Substitutions in a minibinder against IAA acetyltransferase

The target was IAA acetyltransferase from Pseudomonadota, with this sequence: MRVQLEPPNQPEVIALIAELDAYQDTLYPAEARYALDLTTLEQDNVLFAVARGNDGAAIACAAVVLGNGAGELKRMFVRPANRAQGAAAQVLLQLEVESIKRGCRLLQLETGPYQVEALAFYQKHGFQTCGAFGDYPEHPLSVFMQKRLSGICAAG

The starting design was a 63-residue minibinder: MTLLEKLRYSYRRLLQNVAQAIQDVIAFGGGGSEERVAESVRKSFEAFAEYTAEEIRKHRAAQ

Folding the sequences together gives this model.
Amino acid sequence: MRVQLEPPNQPEVIALIAELDAYQDTLYPAEARYALDLTTLEQDNVLFAVARGNDGAAIACAAVVLGNGAGELKRMFVRPANRAQGAAAQVLLQLEVESIKRGCRLLQLETGPYQVEALAFYQKHGFQTCGAFGDYPEHPLSVFMQKRLSGICAAG
Amino acid sequence: MTLLEKLRYSYRRLLQNVAQAIQDVIAFGGGGSEERVAESVRKSFEAFAEYTAEEIRKHRAAQ
């Protein structure tokens, strides 16, 4: 498995992002969907990482949106068939390394209170719960987490 | 935030939590049972209803 920053506008990556959007397209109005906005993901302040299996297939991705003195982790997705046996962790590590290179020392994210596996994953990787950041309001269906990034001590 | 903006944000959070619960079943191969997903969905709707009632009550008290 290898992970690197990649442009999101690739047919296989678009298909990866769209796998769960197909469900959301049948369940939600467009305003409630955040999963496929290539224009936003292609902006200069967005770091987009892709994990590829040994056969070169895209199996996971995530983005960090840099700004406001921090990076917001968004769009973490692991293809169901590839099970999250380290892909999410490797994508996160790569995004941390790339954030540090760009002077970012804080990653933040929003998730839900009942996303038990996501909460456990981020806690395992050094995220701690925090208050709402940026323009986010506090809300019972929002859990905010953050992680301070080590500079030169992080091997990647 | 206005009352309307708060309720719009809360509605978006509700939809995201429901979508994430469905995604977790798909993405993790049953790391959560159907019962666990249903409970998560129920709790999300309860939190939305309680938030809505509380914000309306606060708005009326401020009038």

All structures here were computed, and every verdict on binding is a prediction drawn from a modelled interface, not a measurement.

1. L14F/A47F ranked far lower than the starting design. In the binder's first helix, Leu14 had only grazed target Leu141, while Ala47 in the second helix lay against target Pro140 and Leu141. With both phenylalanines present, no reliable complex was modelled. There may have been too little room for the rings beside this target loop, but the loss could not be assigned to either substitution.

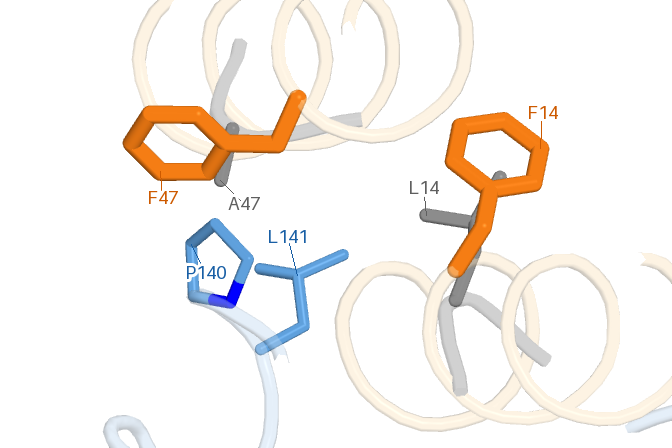
Binder A47F and L14F beside target Pro140 and Leu141, with old side chains in gray, new ones in orange and target residues in blue. Each close-up shows one of several predicted models, with close polar atoms joined by dashes; the text follows the consensus of the predictions, so the two can differ.

2. A19Q was predicted to impair binding. The methyl group of Ala19, on the binder's first helix, had rested against target Tyr28, and the variant had no dependable placement on the target. A longer, polar side chain probably fitted poorly where the helix came so close to an aromatic ring.

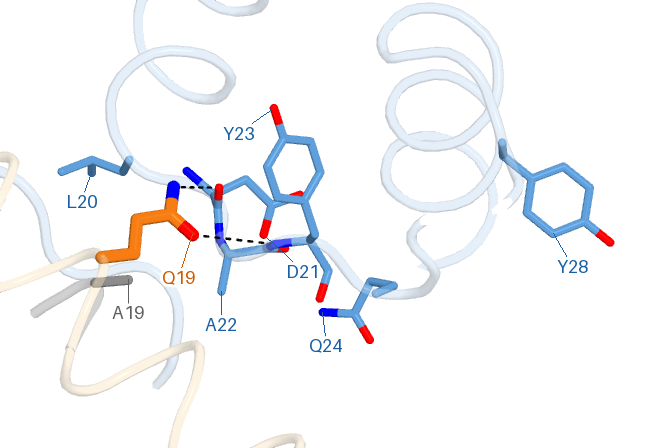
Binder A19Q with target Tyr28 and the stretch from Leu20 to Gln24.

3. L15A/D24N, both in the first helix, was predicted to be harmless but no improvement. Binder Leu15 had touched target Tyr28 and Ala32, and alanine kept only Tyr28. Binder Asn24, like the aspartate before it, scarcely reached target Gln115. Binder Tyr11 and Arg12 picked up target Ala32 and Tyr34, respectively, while binder Tyr9 lost its hydrogen bond to target Glu110. These gains and losses may have cancelled, and the starting design remained the running best.

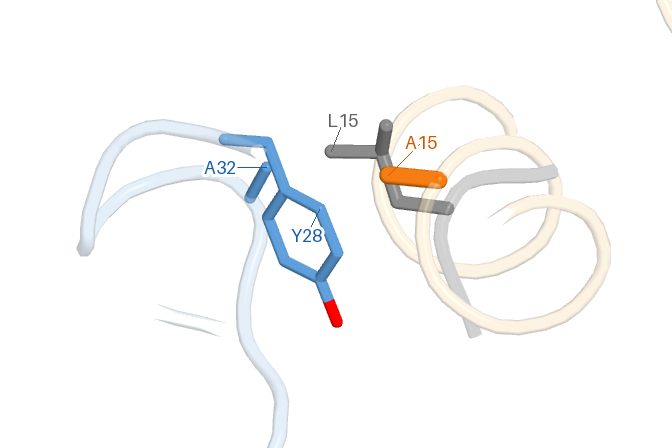
Binder L15A next to target Tyr28 and Ala32.

4. A53L ranked level with the running best and was not kept. Neither alanine nor leucine at this position in the binder's second helix made lasting contact with the target, so the extra hydrophobic surface had no partner there. Binder Asn17 stopped leaning on target Leu141, at no evident cost.

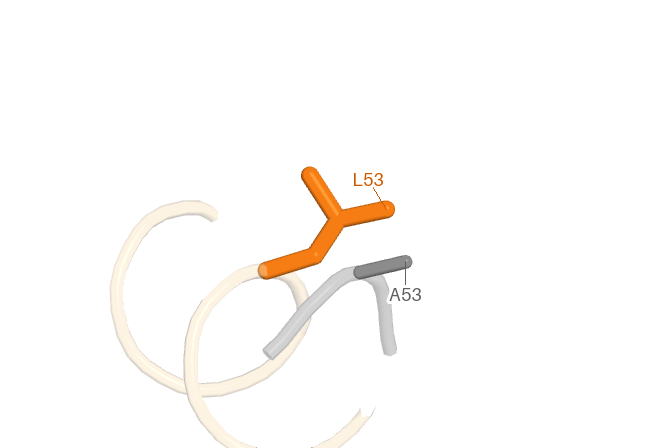
Binder A53L, with no target residue close enough to be drawn.

5. With L15F, predicted binding was essentially unchanged, and the substitution was left behind. The phenylalanine kept the leucine's contact with target Tyr28 but not with Ala32. The binder shifted on the target, and its Tyr9 came to lie against target Glu110. Taken with round 3, this suggested that binder position 15 accepted both small and large nonpolar side chains.

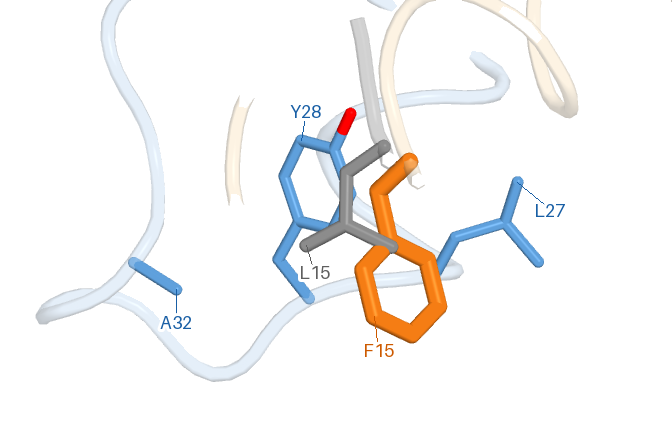
Binder L15F among target Leu27, Tyr28 and Ala32.

6. Y9K/Q16L was predicted to be very harmful. On the binder's first helix, Tyr9 had hydrogen-bonded to target Glu110 and Ser142 and set its ring against Tyr136, Pro137 and His139. Binder Gln16 had lain against target Tyr34. No trustworthy pose emerged for the variant. Lysine could in principle pair with a glutamate, but it lacks a flat ring; this was a plausible cause, although the round did not separate the two substitutions.

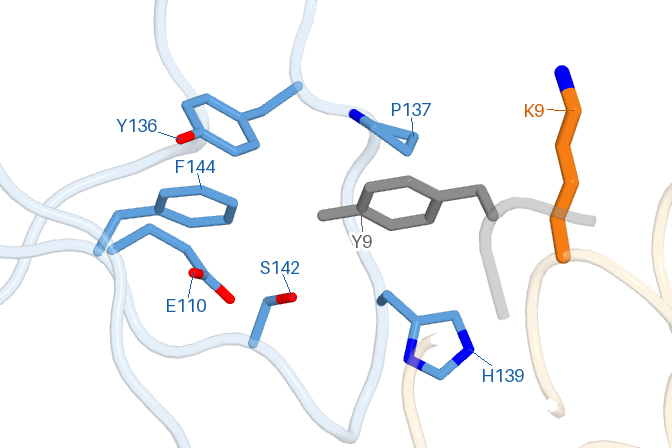
Binder Y9K with target Glu110, Tyr136, Pro137, His139, Ser142 and Phe144.

7. Y9S ranked far below the running best, and it too could not be placed with confidence. Serine retains a hydroxyl but has neither the reach toward target Glu110 and Ser142 nor a ring to cover Tyr136, Pro137 and His139. Replacing binder Tyr9 was thus damaging by itself, probably because this stretch of target loop favored a large aromatic partner.

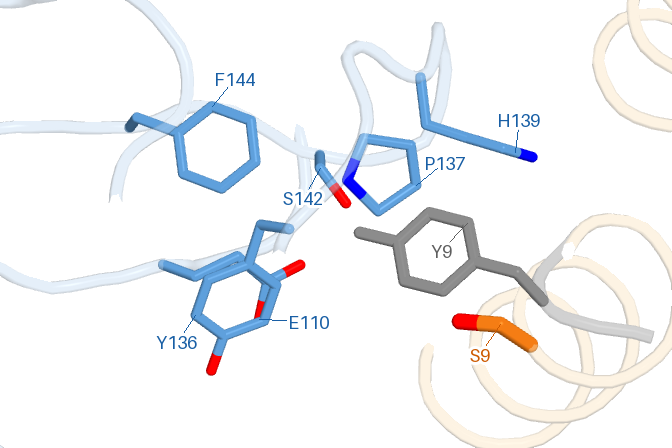
Binder Y9S facing target Glu110, Tyr136, Pro137, His139, Ser142 and Phe144.

8. D24W/S44Y was predicted to improve binding and became the running best. Binder Asp24 had hardly met target Gln115, whereas tryptophan reached the target helix at Ala118 and Phe121. On the binder's second helix, Ser44 had touched only target Leu141. Tyrosine kept that contact, extended along the target loop from Gly112 to Gln115, and hydrogen-bonded to the backbone of Tyr114 and Gln115 and to the Gln115 side chain.

   Binder Ile22 also met target Tyr23, and binder Ser40 bonded to the backbone of target Tyr114. In exchange, binder Met1 left target Pro137, and binder Tyr9 lost its hydrogen bonds to target Glu110 and Ser142. Both new rings covered more target surface, so neither could be given the credit alone.

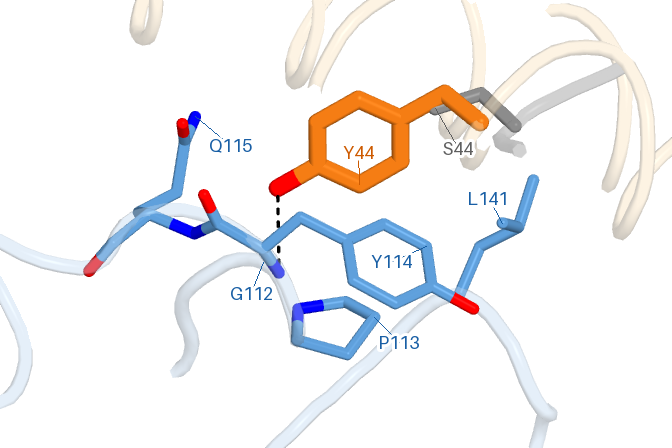
Binder S44Y with target Gly112, Pro113, Tyr114, Gln115 and Leu141.

9. V25I was predicted to be harmless, with no gain, and was not carried forward. Valine and isoleucine at this first-helix position both only brushed target Glu117, so the added carbon found little to do. Binder Phe28 gained contact with that glutamate, while binder Ser40 lost its bond to the backbone of target Tyr114.

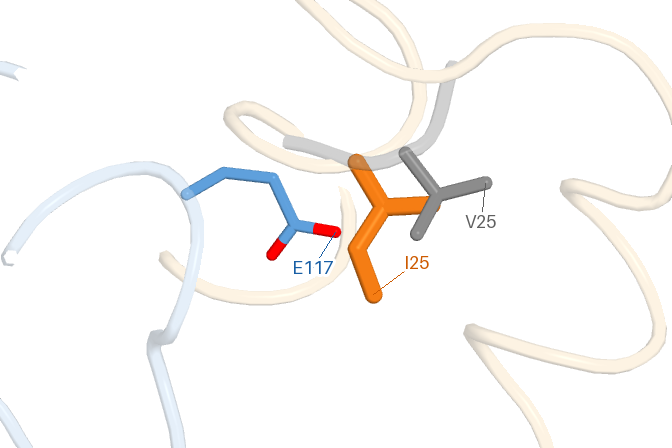
Binder V25I near target Glu117.

10. R13G/V25I ranked lower than the running best, and the modelled complex was no longer reliable. Arg13, on the binder's first helix, had formed a salt bridge with target Glu110 and rested against Leu141. Since V25I alone had been neutral on the same background, R13G was the likely cause. Glycine removes the charge and the long aliphatic stem, and it also tends to destabilize a helix.

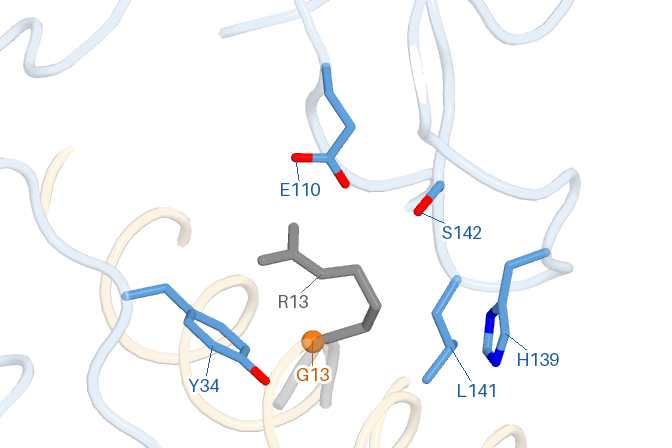
Binder R13G with target Tyr34, Glu110, His139, Leu141 and Ser142.

11. A21V was predicted to be very helpful, and it joined D24W/S44Y in the running best. Ala21, in the binder's first helix, had made only glancing contact with target Gln115; with valine there, the binder backbone hydrogen-bonded to that residue. Binder Arg13 added contact with target Glu110 and bonds to the backbone of Thr111 and Leu141, while binder Tyr44 lost its bond to the Gln115 side chain. A valine side chain cannot form hydrogen bonds, so it presumably acted by adjusting how the helix was seated. The local contacts did not fully explain so large a gain.

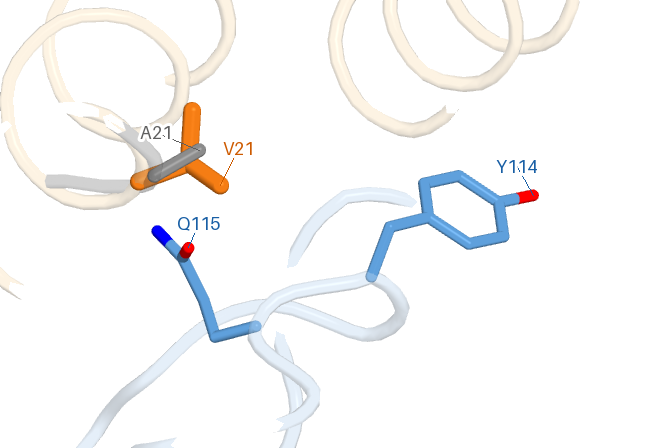
Binder A21V beside target Tyr114 and Gln115.

12. W24S ranked higher still and was carried forward. In the running best, binder Trp24 had spread over target Met76, Glu117, Ala118, Phe121 and Tyr122. Serine instead sat against target Gln115 and hydrogen-bonded to the backbone of Ala118. Further along the binder helix, Val25 gained target Glu117, Ala27 gained Val78 and Phe28 gained Met76, although binder Asn17 and Val21 lost hydrogen bonds to target Gln115.

    Binder Phe28 now touched all the target residues that the tryptophan had covered. The bulky indole had probably occupied space that the phenylalanine could use, and removing it may have let the end of the helix settle closer.

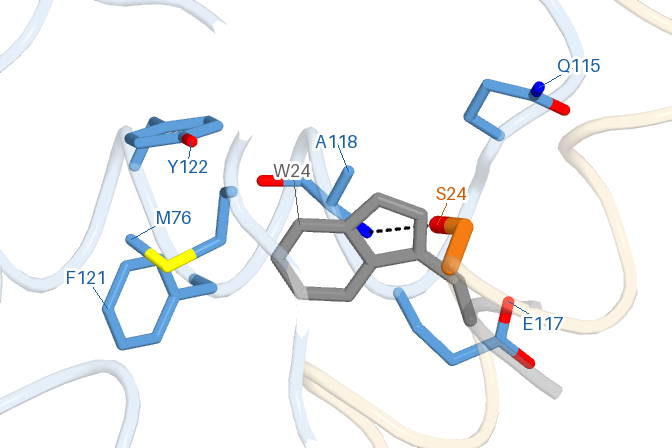
Binder W24S with target Met76, Gln115, Glu117, Ala118, Phe121 and Tyr122.

13. Q23Y was predicted to impair binding severely. Gln23, on the binder's first helix, had lain against target Phe77 and hydrogen-bonded to the backbone of Val78. The tyrosine lost that bond, kept Phe77, bonded to target Glu19 and also touched Leu20, Tyr23 and Pro80. Meanwhile binder Ile22 left target Tyr23, binder Ala27 left target Val78, and binder Ser24 lost its bond to target Ala118. Binder Gln20 gained a bond to target Gln115. The ring seemed to win its own contacts by dislodging its neighbors.

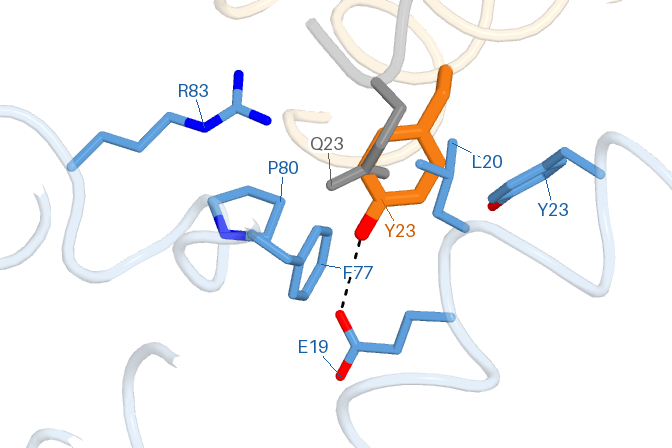
Binder Q23Y with target Glu19, Leu20, Tyr23, Phe77, Pro80 and Arg83, the old binder laid onto the new pose.

14. Y44W ranked far lower, leaving no credible pose. In the running best, binder Tyr44 had followed the target loop from Gly112 to Gln115, bonding to the backbone of Tyr114 and Gln115 and, once again, to the Gln115 side chain. Tryptophan is wider and has no hydroxyl, so it probably could reproduce neither the fit nor the hydrogen bonds.

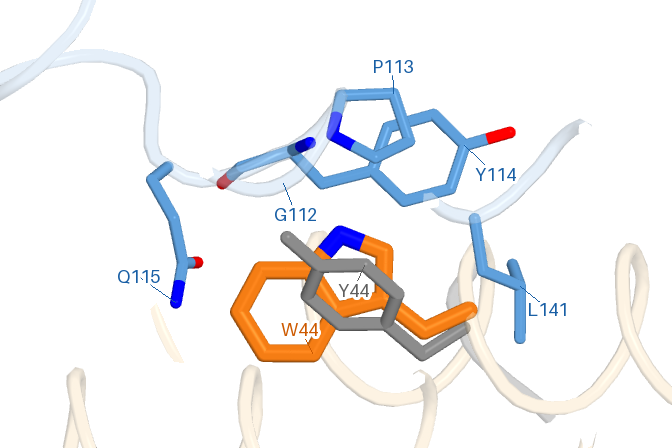
Binder Y44W with target Gly112 to Gln115 and Leu141, the variant laid onto the earlier design's pose.

15. Y44F was also predicted to be very harmful. Phenylalanine touched target Tyr114 and Leu141, but lost Gly112, Pro113, Gln115 and all of the tyrosine's hydrogen bonds. New contacts from binder Arg13 to target His139 and from binder Ala47 to target Leu141 did not compensate. Because only the hydroxyl had been removed, this pointed to that group as what held the ring along the loop.

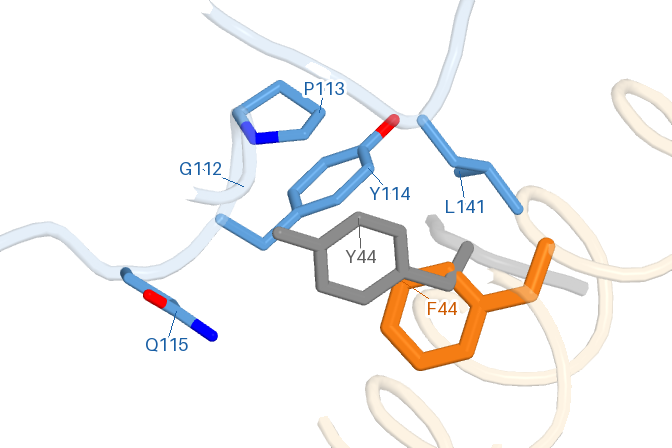
Binder Y44F alongside target Gly112 to Gln115 and Leu141.

16. A27Y ranked well below the running best, a large drop. Ala27, near the end of the binder's first helix, had nestled against target Val78, whereas tyrosine met Pro80 instead. Binder Ser24 lost its bond to target Ala118, and binder Val25 and Phe28 parted from target Glu117. Binder Gln20 bonded to target Gln115 and binder Gln23 touched target Tyr23, but the overall pattern suggested that the ring had pushed the helix out of its close fit.

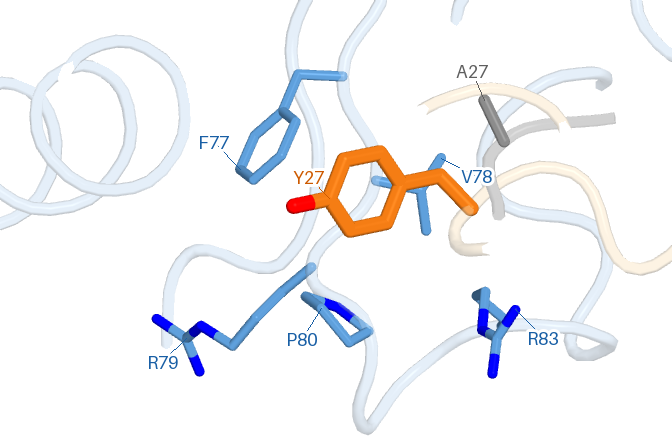
Binder A27Y near target Phe77, Val78, Arg79, Pro80 and Arg83.

17. For I26L/A27M, the prediction was a large impairment of binding. Binder Ile26 had touched target Pro80, but leucine found no stable partner. Binder Met27 reached target Tyr23 and Pro80 in place of Val78. Binder Ile22, Ser24 and Val25 lost their links to target Tyr23, Ala118 and Glu117, respectively, while binder Leu15, Gln20 and Phe28 gained target Tyr28, Gln115 and Arg83. The resemblance to round 16 suggested excess bulk at position 27, though I26L may have contributed.

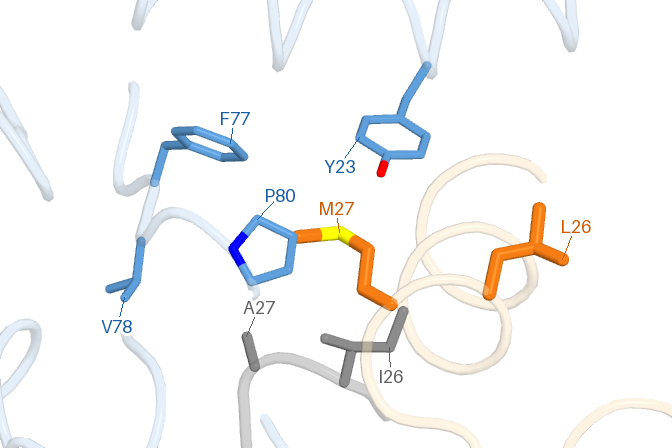
Binder A27M and I26L with target Tyr23, Phe77, Val78 and Pro80, the old binder laid onto the new pose.

18. R13N ranked far lower than the running best. Asparagine preserved the arginine's contact with target Leu141 and its hydrogen bond to Ser142, but lost the salt bridge to Glu110 and the bond to the Leu141 backbone. Binder Asn17 gained a bond to target Gln115 and binder Gln23 met target Tyr23, without making up the difference. Together with round 10, this suggested that the site needed arginine's length and positive charge.

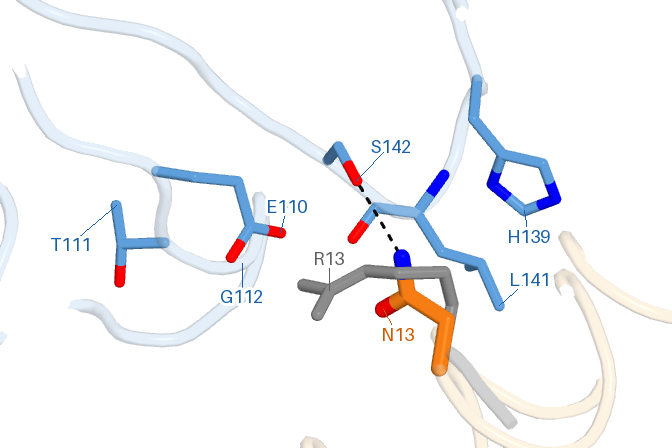
Binder R13N with target Glu110, Thr111, Gly112, His139, Leu141 and Ser142.

The best design overall was the one from round 12. It carried A21V/D24S/S44Y relative to the start, ranked far higher, and had a confidently predicted interface. Its sequence was: MTLLEKLRYSYRRLLQNVAQVIQSVIAFGGGGSEERVAESVRKYFEAFAEYTAEEIRKHRAAQ

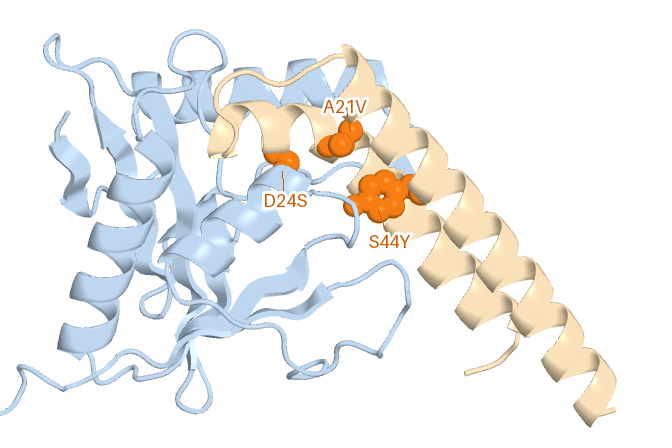
The whole final complex, with the target in pale blue, the binder in pale orange and the side chains that differ from the start as orange spheres.

The predictions favored a binder with a few well-matched anchors. Binder Tyr44 supplied a ring and a hydroxyl for the target loop from Gly112 to Gln115, and neither phenylalanine nor tryptophan could stand in for it. Binder Arg13 supplied a long, positive side chain for target Glu110, Leu141 and Ser142. Binder Tyr9 offered an aromatic surface to target Pro137 and His139; its early hydrogen bonds appeared more dispensable than its ring.

Along the rest of the binder's first helix, the predictions favored a close fit: valine over alanine at position 21, Ser24 bonding to the backbone of target Ala118, Gln23 bonding to the backbone of target Val78, and a small Ala27 against that valine. This arrangement left binder Phe28 among target Met76, Ala88, Ala118, Phe121 and Tyr122, though that position was never varied.

The models disfavored larger side chains at binder positions 19, 23 and 27, and the paired phenylalanines at 14 and 47. The substitutions tried at 15, 25 and 53 made little difference by themselves. Reaching more target residues was not enough, as Gln23 outranked tyrosine and Ser24 outranked tryptophan, apparently because the smaller residues let their neighbors sit well against the target.